Stepwise substitution of a nanobody directed at an archaeal EVE domain-containing protein

The target is an EVE domain-containing protein from Archaea, shown here as the sequence modelled, which may be one domain of it: MSEDQNYGYILRLSTEDWRDQVYELKKYYSGVMRGWKRETPILLAMKTDAGDSFIGYGVVGKVEHLWELPPEEEAYCRENNWKCALTFKALNRFERPYPIKESLLAEDPRKGSFLHAARLTEDQVDAILDAAEEYQEKTENP
The binder is a nanobody, a single antibody domain that uses three loops (CDR1, CDR2 and CDR3), and it starts as: DVQLQASGGGSVQAGGSLRLSCVASQNMFSFALIGWYRQVPGSQRERVALIVFETITPAGSVEGRFTISRDNAKNSIYLQMNNLKPEDSAVYYCRALKRKFYWGQGTQVTVSS

This is the structural model for those sequences.
Amino acid sequence: MSEDQNYGYILRLSTEDWRDQVYELKKYYSGVMRGWKRETPILLAMKTDAGDSFIGYGVVGKVEHLWELPPEEEAYCRENNWKCALTFKALNRFERPYPIKESLLAEDPRKGSFLHAARLTEDQVDAILDAAEEYQEKTENP
Amino acid sequence: DVQLQASGGGSVQAGGSLRLSCVASQNMFSFALIGWYRQVPGSQRERVALIVFETITPAGSVEGRFTISRDNAKNSIYLQMNNLKPEDSAVYYCRALKRKFYWGQGTQVTVSS
Repeated sequence: MSEDQNYGYILRLSTEDWRDQVYELKKYYSGVMRGWKRETPILLAMKTDAGDSFIGYGVVGKVEHLWELPPEEEAYCRENNWKCALTFKALNRFERPYPIKESLLAEDPRKGSFLHAARLTEDQVDAILDAAEEYQEKTENP
Repeated sequence: DVQLQASGGGSVQAGGSLRLSCVASQNMFSFALIGWYRQVPGSQRERVALIVFETITPAGSVEGRFTISRDNAKNSIYLQMNNLKPEDSAVYYCRALKRKFYWGQGTQVTVSS
């Protein structure tokens, strides 16, 4: 059992506007606290035409609590009930959303909102990313 | 809803200047992001210059030639475009973020050689 292993997380996006915000600002504003730290891999998920899907992947470069943000950004977060900002050092978007039901999480009892901020082991993150890349290369697809 | 009205496009010869304006229907301090994008036919819209809260982020391709500014009293942002090149020809759009993204109507910029 690893004692000091890096973990990743799933972070959900409830609307296309919040997805666009992430990719324009390279930031995710989190409404939950999970001991966020630098170098954490994040799988971004949202509901799509193909069902609940992974839409992209990022690596956290900086974590800022509300008191660390400039006043306008802090007010914006408070307005939206967000607790912190995760700035990505790397951020990619999949061209084809990868359905969660086709991933190793297909039978995971955590569904929908229960997957939000769900922790993943390094091996799970790597496996999902490998499968998502393979999913991008298929010519036939849901 | 937010309404954005862009203006100031036109035709100019290479090396010339233009100043675009975008007027917002709401207070500028209410936007997380406001700025300019452009689109050449057959391509995706690309970022030109943004104000993200208080930080200005120009696109590298126009850095040093285009300057974004804002006038909070007039609820307006501007794009001063200097030393224009034919590859700057595009439809320019303003965009704002306040709980959702809004686009303004485009204004055409045409730079002839």

Both chains are numbered sequentially from their first residue, so the nanobody numbers do not follow an antibody scheme. The site on the target is mostly helical. One stretch runs from Asp17 to Leu25 and another from Pro71 to Asn80, with Tyr29 on a neighbouring strand. It is rich in acid (Asp17, Asp20, Glu24, Glu72, Glu73, Glu79), interspersed with Leu25, Ala75 and Tyr76. In the starting model, binder Arg95 forms salt bridges with Asp20 and Glu24, and binder Arg70 forms one with Glu72. Binder Phe53, Leu97 and Phe101 supply much of the nonpolar contact. Structures and binding changes alike are computed predictions, and no measurement has confirmed them. Each step below starts from the parent sequence, meaning the best design so far.

In the first step, the binder is altered by histidine in place of Leu33 (CDR1) and alanine in place of Phe53 (CDR2). Its predicted grip on the target is thereby greatly loosened, and the parent sequence stands. Phe53 lies against target Glu72, Glu73 and Tyr76, while Leu33 only grazes Glu24 and Leu25. Neither new side chain is placed reliably by the model. Alanine is much smaller than phenylalanine, so lost contact area is a plausible cause, but the two substitutions are not separated.

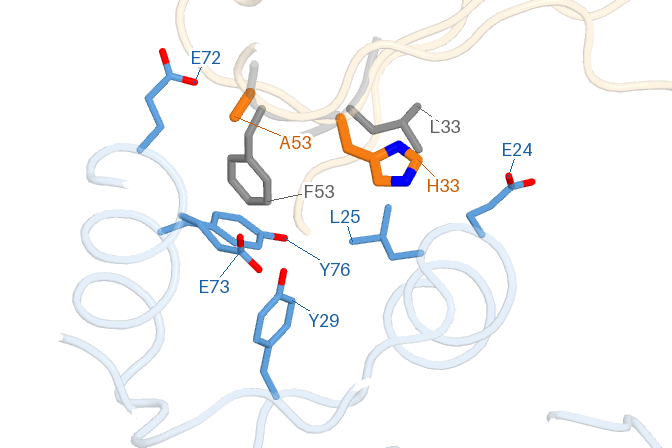
Histidine in place of Leu33 and alanine in place of Phe53, laid onto the earlier pose, with old side chains gray, new ones orange and target residues, including Glu72, Glu73 and Tyr76, blue. Here and below, any dashes link polar atoms that lie close in one sampled model; only those that persist from model to model count as bonds in the text.

The second step places isoleucine in place of Leu97 (CDR3). On our reading this is a large predicted loss for binding, and the parent sequence is kept. Leu97 rests on target Gln21; the position of Ile97 is uncertain. Both residues are nonpolar and equal in size, so the loss probably reflects side-chain shape, with the branch now nearer the backbone.

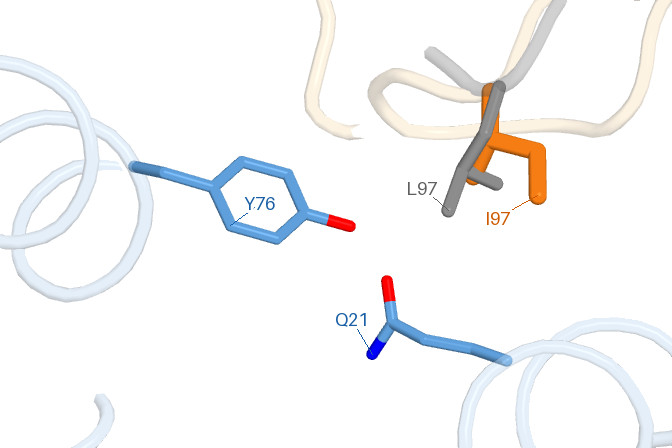
Isoleucine in place of Leu97, near target Gln21 and Tyr76.

The third step combines asparagine in place of Glu54 (CDR2) with histidine in place of Leu97. What this variant is predicted to do to binding, relative to the parent sequence, is reduce it plainly, so it is set aside. Glu54 sits beside target Glu72, an unfavourable pairing of like charges that asparagine would remove. Any such relief does not rescue the pair. Exchanging nonpolar Leu97 for a more polar side chain may be part of the cost, although the model gives no dependable position for either new residue.

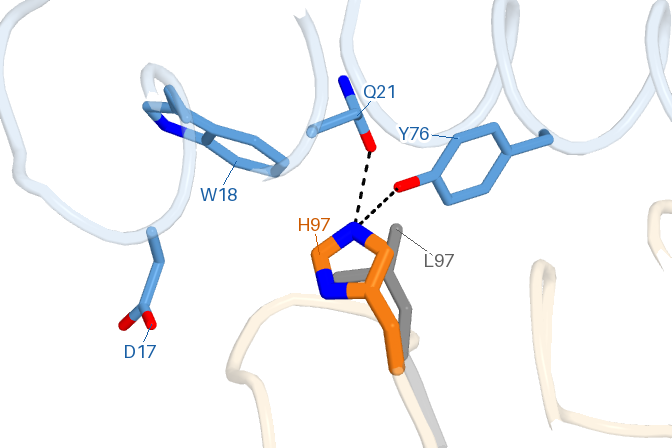
Histidine in place of Leu97, with target Asp17, Trp18, Gln21 and Tyr76.

The fourth step introduces tyrosine in place of Ala32 (CDR1) and arginine in place of Phe53. Predicted binding strength seems far lower than for the parent sequence, which remains unchanged. Ala32 touches target Tyr76, next to the ground covered by Phe53. Arginine could in principle attract Glu72 and Glu73, but the model shows no reliable contact for it or for Tyr32. The loss of the aromatic ring at position 53 is one possible reason; this step alone cannot exclude the added bulk at position 32.

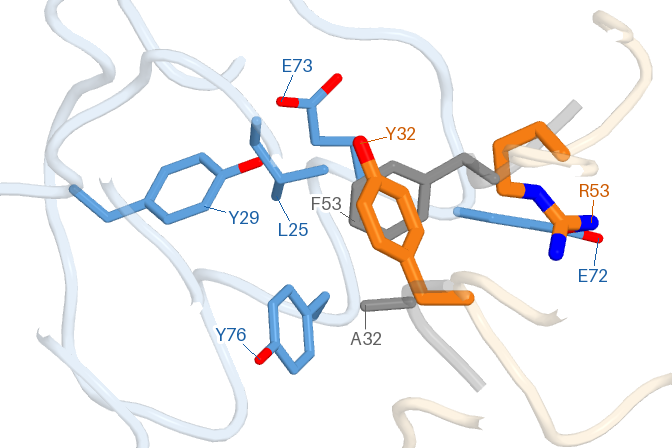
Tyrosine in place of Ala32 and arginine in place of Phe53, with target Leu25, Tyr29, Glu72, Glu73 and Tyr76.

Consider next arginine in place of Phe53 on its own. It is predicted to hurt binding severely, and the parent sequence stands. With Ala32 intact, the substitution at position 53 is enough to produce a large loss. The surroundings include Glu72 and Glu73, yet opposite charge apparently does not replace the aromatic contact that phenylalanine makes there and with Tyr76.

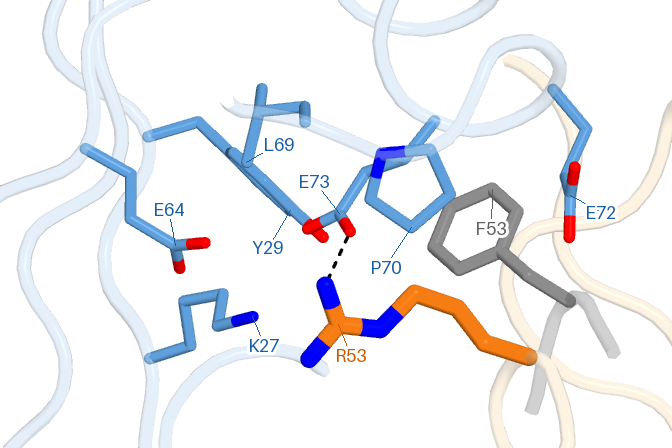
Arginine in place of Phe53, with target Lys27, Tyr29, Glu64, Leu69, Pro70, Glu72 and Glu73.

In the sixth step, the binder is altered by glycine in place of Ser30 (CDR1) and lysine in place of Arg99 (CDR3). Its predicted grip on the target is thereby tightened, and both substitutions are carried forward. Arg99 makes only slight contact with target Trp18, Glu79 and Asn80, whereas Lys99 settles against Glu79 and forms a salt bridge with it. Gly30 comes just within reach of Glu72 and Tyr76, where Ser30 had no steady partner, and Leu33 now rests on Glu24. The new charge pairing probably contributes, but the share owed to Gly30 is unknown.

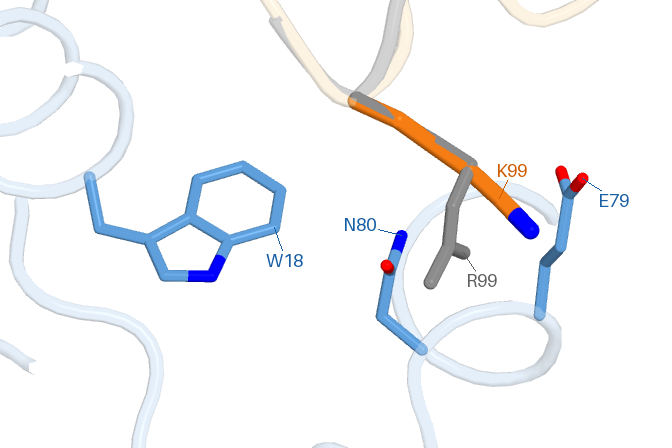
Lysine in place of Arg99, with target Trp18, Glu79 and Asn80.

The seventh step places aspartate in place of Ala32 and glycine in place of Phe53. We read this as a large predicted loss for binding, and the parent sequence is retained. The contacts of Ala32 with Tyr76, and of Phe53 with Glu72, Glu73 and Tyr76, give way to residues the model cannot place with confidence. Glycine has no side chain to cover that surface, and aspartate adds negative charge near an acidic site. Either could contribute.

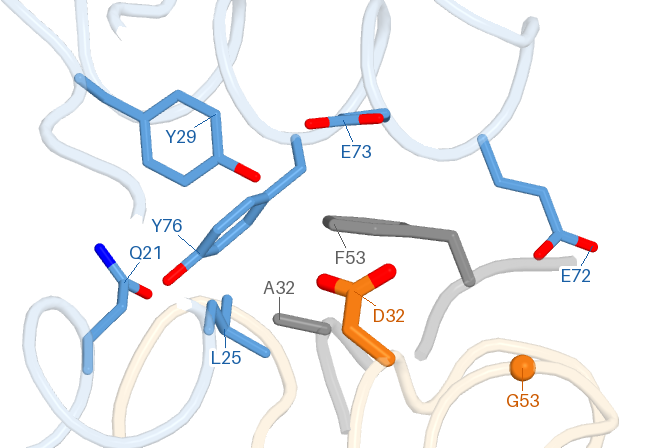
Aspartate in place of Ala32 and glycine in place of Phe53, with target Gln21, Leu25, Tyr29, Glu72, Glu73 and Tyr76.

The eighth step tests histidine in place of Phe101 (CDR3). What this variant is predicted to do to binding, relative to the parent sequence, is reduce it greatly, and it is not kept. Phe101 lies against target Asp20, Gln21 and Glu24, and its backbone hydrogen-bonds to Asp17. No dependable contact is modelled for His101. Histidine is also aromatic but smaller and more polar, so it may fill this place less well.

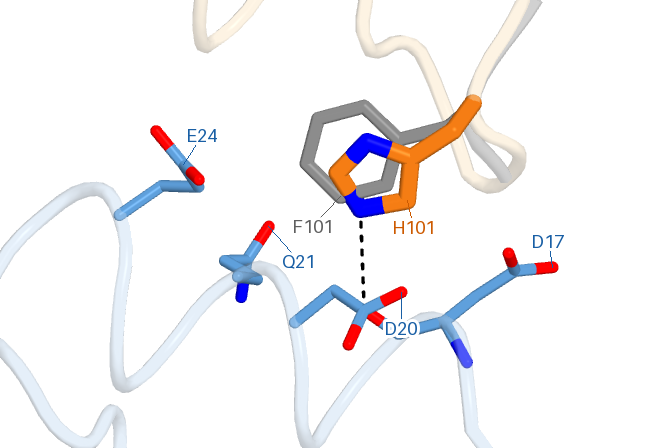
Histidine in place of Phe101, with target Asp17, Asp20, Gln21 and Glu24.

The ninth step combines tryptophan in place of Phe29 (CDR1) with tryptophan in place of Lys98 (CDR3). Predicted binding strength seems higher than for the parent sequence, and both substitutions are adopted. Phe29 already touches target Glu72 and Ala75; Trp29 keeps these and adds Pro71. Lys98 has no steady partner, whereas Trp98 covers Tyr76 and Glu79 and hydrogen-bonds to Tyr76 through its backbone. The backbone hydrogen bond from Phe101 to Asp17 disappears. The larger aromatic surface probably outweighs that loss, though the two tryptophans are not tested apart.

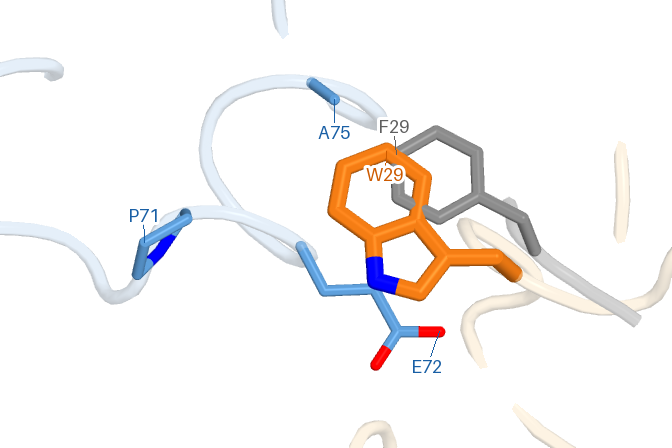
Tryptophan in place of Phe29, with target Pro71, Glu72 and Ala75.

Consider now isoleucine in place of Val52 (CDR2). It is predicted to help binding, and it joins the parent sequence. Both side chains lie against target Leu25, so the list of contacts does not itself explain the gain. Isoleucine is slightly larger and equally nonpolar, and may simply cover Leu25 better.

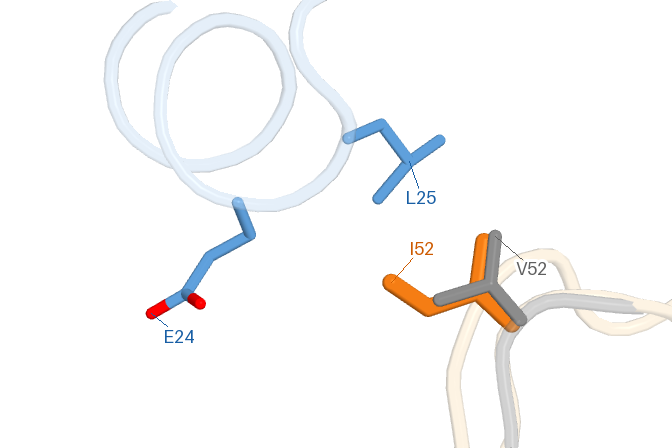
Isoleucine in place of Val52, with target Glu24 and Leu25.

In the eleventh step, the binder is altered by phenylalanine in place of Leu33 and tyrosine in place of Ile52. Its predicted grip on the target is thereby greatly loosened, and the parent sequence is unchanged. Yet contacts are gained: Phe33 still meets Glu24 and Leu25, while Tyr52 touches Leu25 and Glu73 and hydrogen-bonds to Tyr29 and Glu73. Binder Arg47 bonds to the backbone of Glu24, and the backbone bond from Phe101 to Asp17 returns. Against this, Trp29 loses Pro71, Glu72 and Ala75. The added bulk may disturb the fit at that cost.

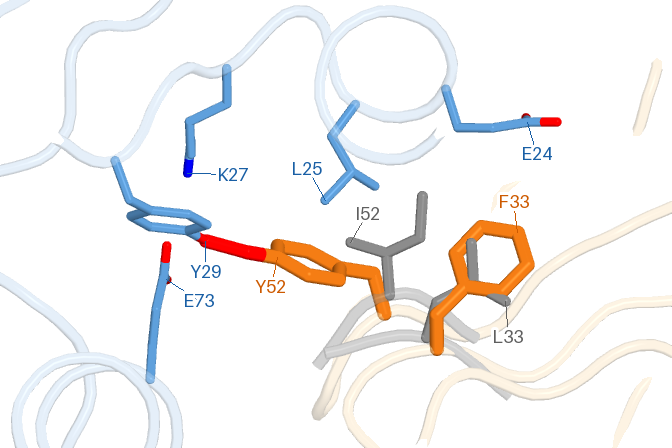
Phenylalanine in place of Leu33 and tyrosine in place of Ile52, with target Glu24, Leu25, Lys27, Tyr29 and Glu73.

The twelfth step places asparagine in place of Ile52 and tryptophan in place of Lys100 (CDR3). On our reading this is a large predicted loss for binding, and neither is kept. Asn52 still touches Leu25 and gains a hydrogen bond to target Lys27. Trp100, like Lys100, has only marginal contact with Asp17, and Trp98 loses its backbone bond to Tyr76. A polar side chain probably suits Leu25 less well than isoleucine, but the contacts do not fully account for so large a drop.

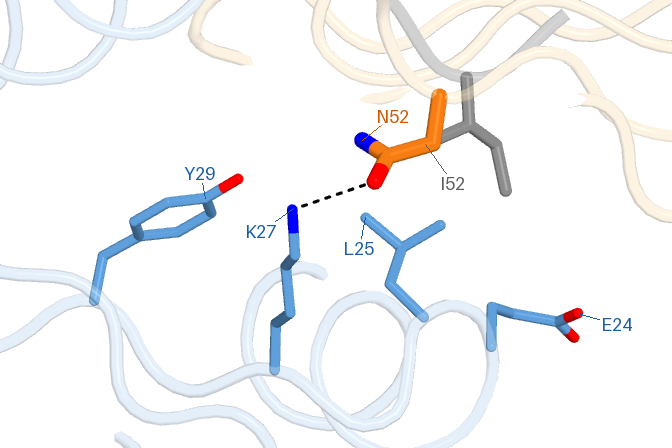
Asparagine in place of Ile52, with target Glu24, Leu25, Lys27 and Tyr29.

The thirteenth step tests valine in place of Phe101. What this variant is predicted to do to binding, relative to the parent sequence, is reduce it greatly, and it is dropped. Phe101 lies against Asp17, Asp20 and Gln21, and the model does not settle on a position for Val101. Valine is nonpolar but much smaller, so it probably leaves part of this surface uncovered.

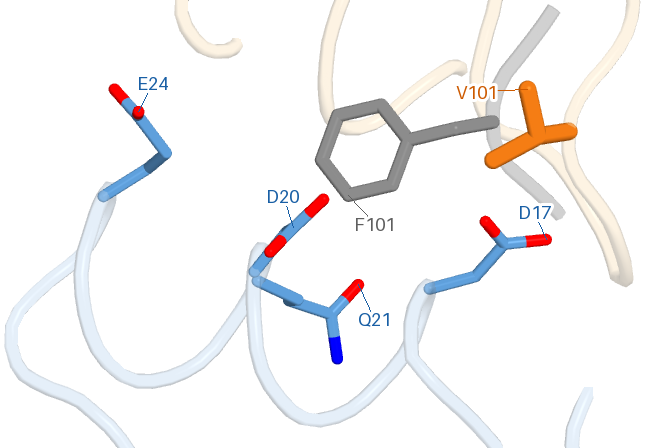
Valine in place of Phe101, with target Asp17, Asp20, Gln21 and Glu24.

The fourteenth step combines leucine in place of Ile52 with lysine in place of Leu97. Predicted binding strength seems far lower than for the parent sequence, which is retained. Ile52 rests on Leu25 and Leu97 on Gln21; neither replacement is positioned reliably. Lysine puts a charge where a nonpolar side chain had been, a likely part of the cost, but the contribution of Leu52 cannot be separated.

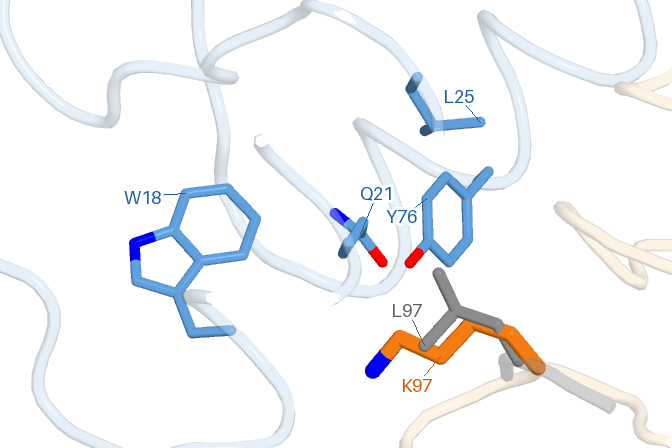
Lysine in place of Leu97, with target Trp18, Gln21, Leu25 and Tyr76.

Consider finally glycine in place of Phe53, alone. It is predicted to hurt binding severely, and the parent sequence stands. Phe53 spans Glu72, Glu73 and Tyr76, and glycine offers no side chain to replace it. Position 53 alone therefore suffices for a large loss, with Ala32 untouched.

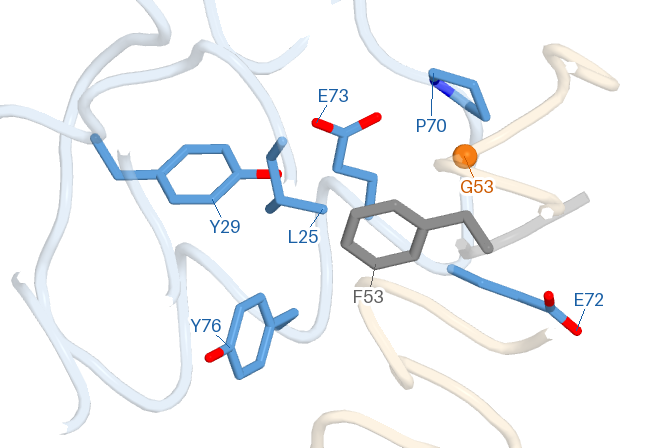
Glycine in place of Phe53, with target Leu25, Tyr29, Pro70, Glu72, Glu73 and Tyr76.

The best design is thus the parent sequence reached at the tenth step, carrying Trp29, Gly30, Ile52, Trp98 and Lys99. It is predicted to bind far better than the starting design, with moderate confidence in its modelled interface: DVQLQASGGGSVQAGGSLRLSCVASQNMWGFALIGWYRQVPGSQRERVALIIFETITPAGSVEGRFTISRDNAKNSIYLQMNNLKPEDSAVYYCRALWKKFYWGQGTQVTVSS

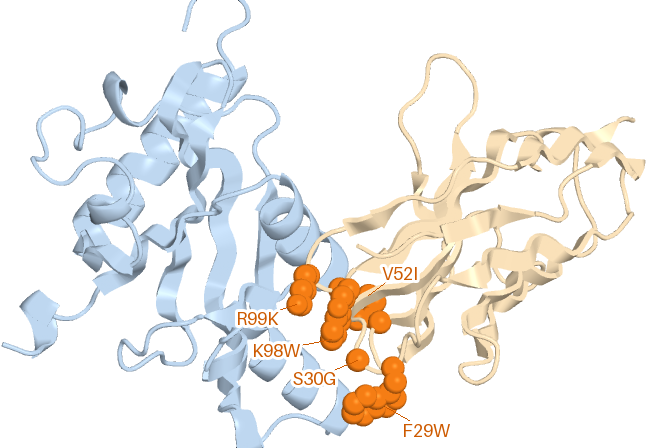
The whole final complex, with the target pale blue, the binder pale orange and the side chains that differ from the start shown as orange spheres.

Taken together, the predictions favor a binder that sets nonpolar and aromatic side chains among the acids of this site and adds positive charge where an acid is within reach. Position 53 calls for a large aromatic residue over Glu72, Glu73 and Tyr76: arginine and glycine each fail alone in the model, and alanine fails in combination. Position 101 likewise favors phenylalanine over histidine or valine. Position 97 favors leucine; isoleucine alone is predicted to be costly, and histidine and lysine appear only in losing pairs. Position 52 favors a compact nonpolar residue against Leu25, with isoleucine ahead of valine; tyrosine, asparagine and leucine were each tried only alongside another substitution, so their own effects stay uncertain. Tryptophan at 29 and 98, and lysine at 99 facing Glu79, are favored with the same reservation, as is glycine at 30. Arg95 and Arg70, never varied, pair with Asp20, Glu24 and Glu72 and seem worth keeping. What the predictions advise against is trimming Phe53 or Phe101, trading Phe53 for positive charge, or counting new hydrogen bonds as a gain when established contacts are lost elsewhere.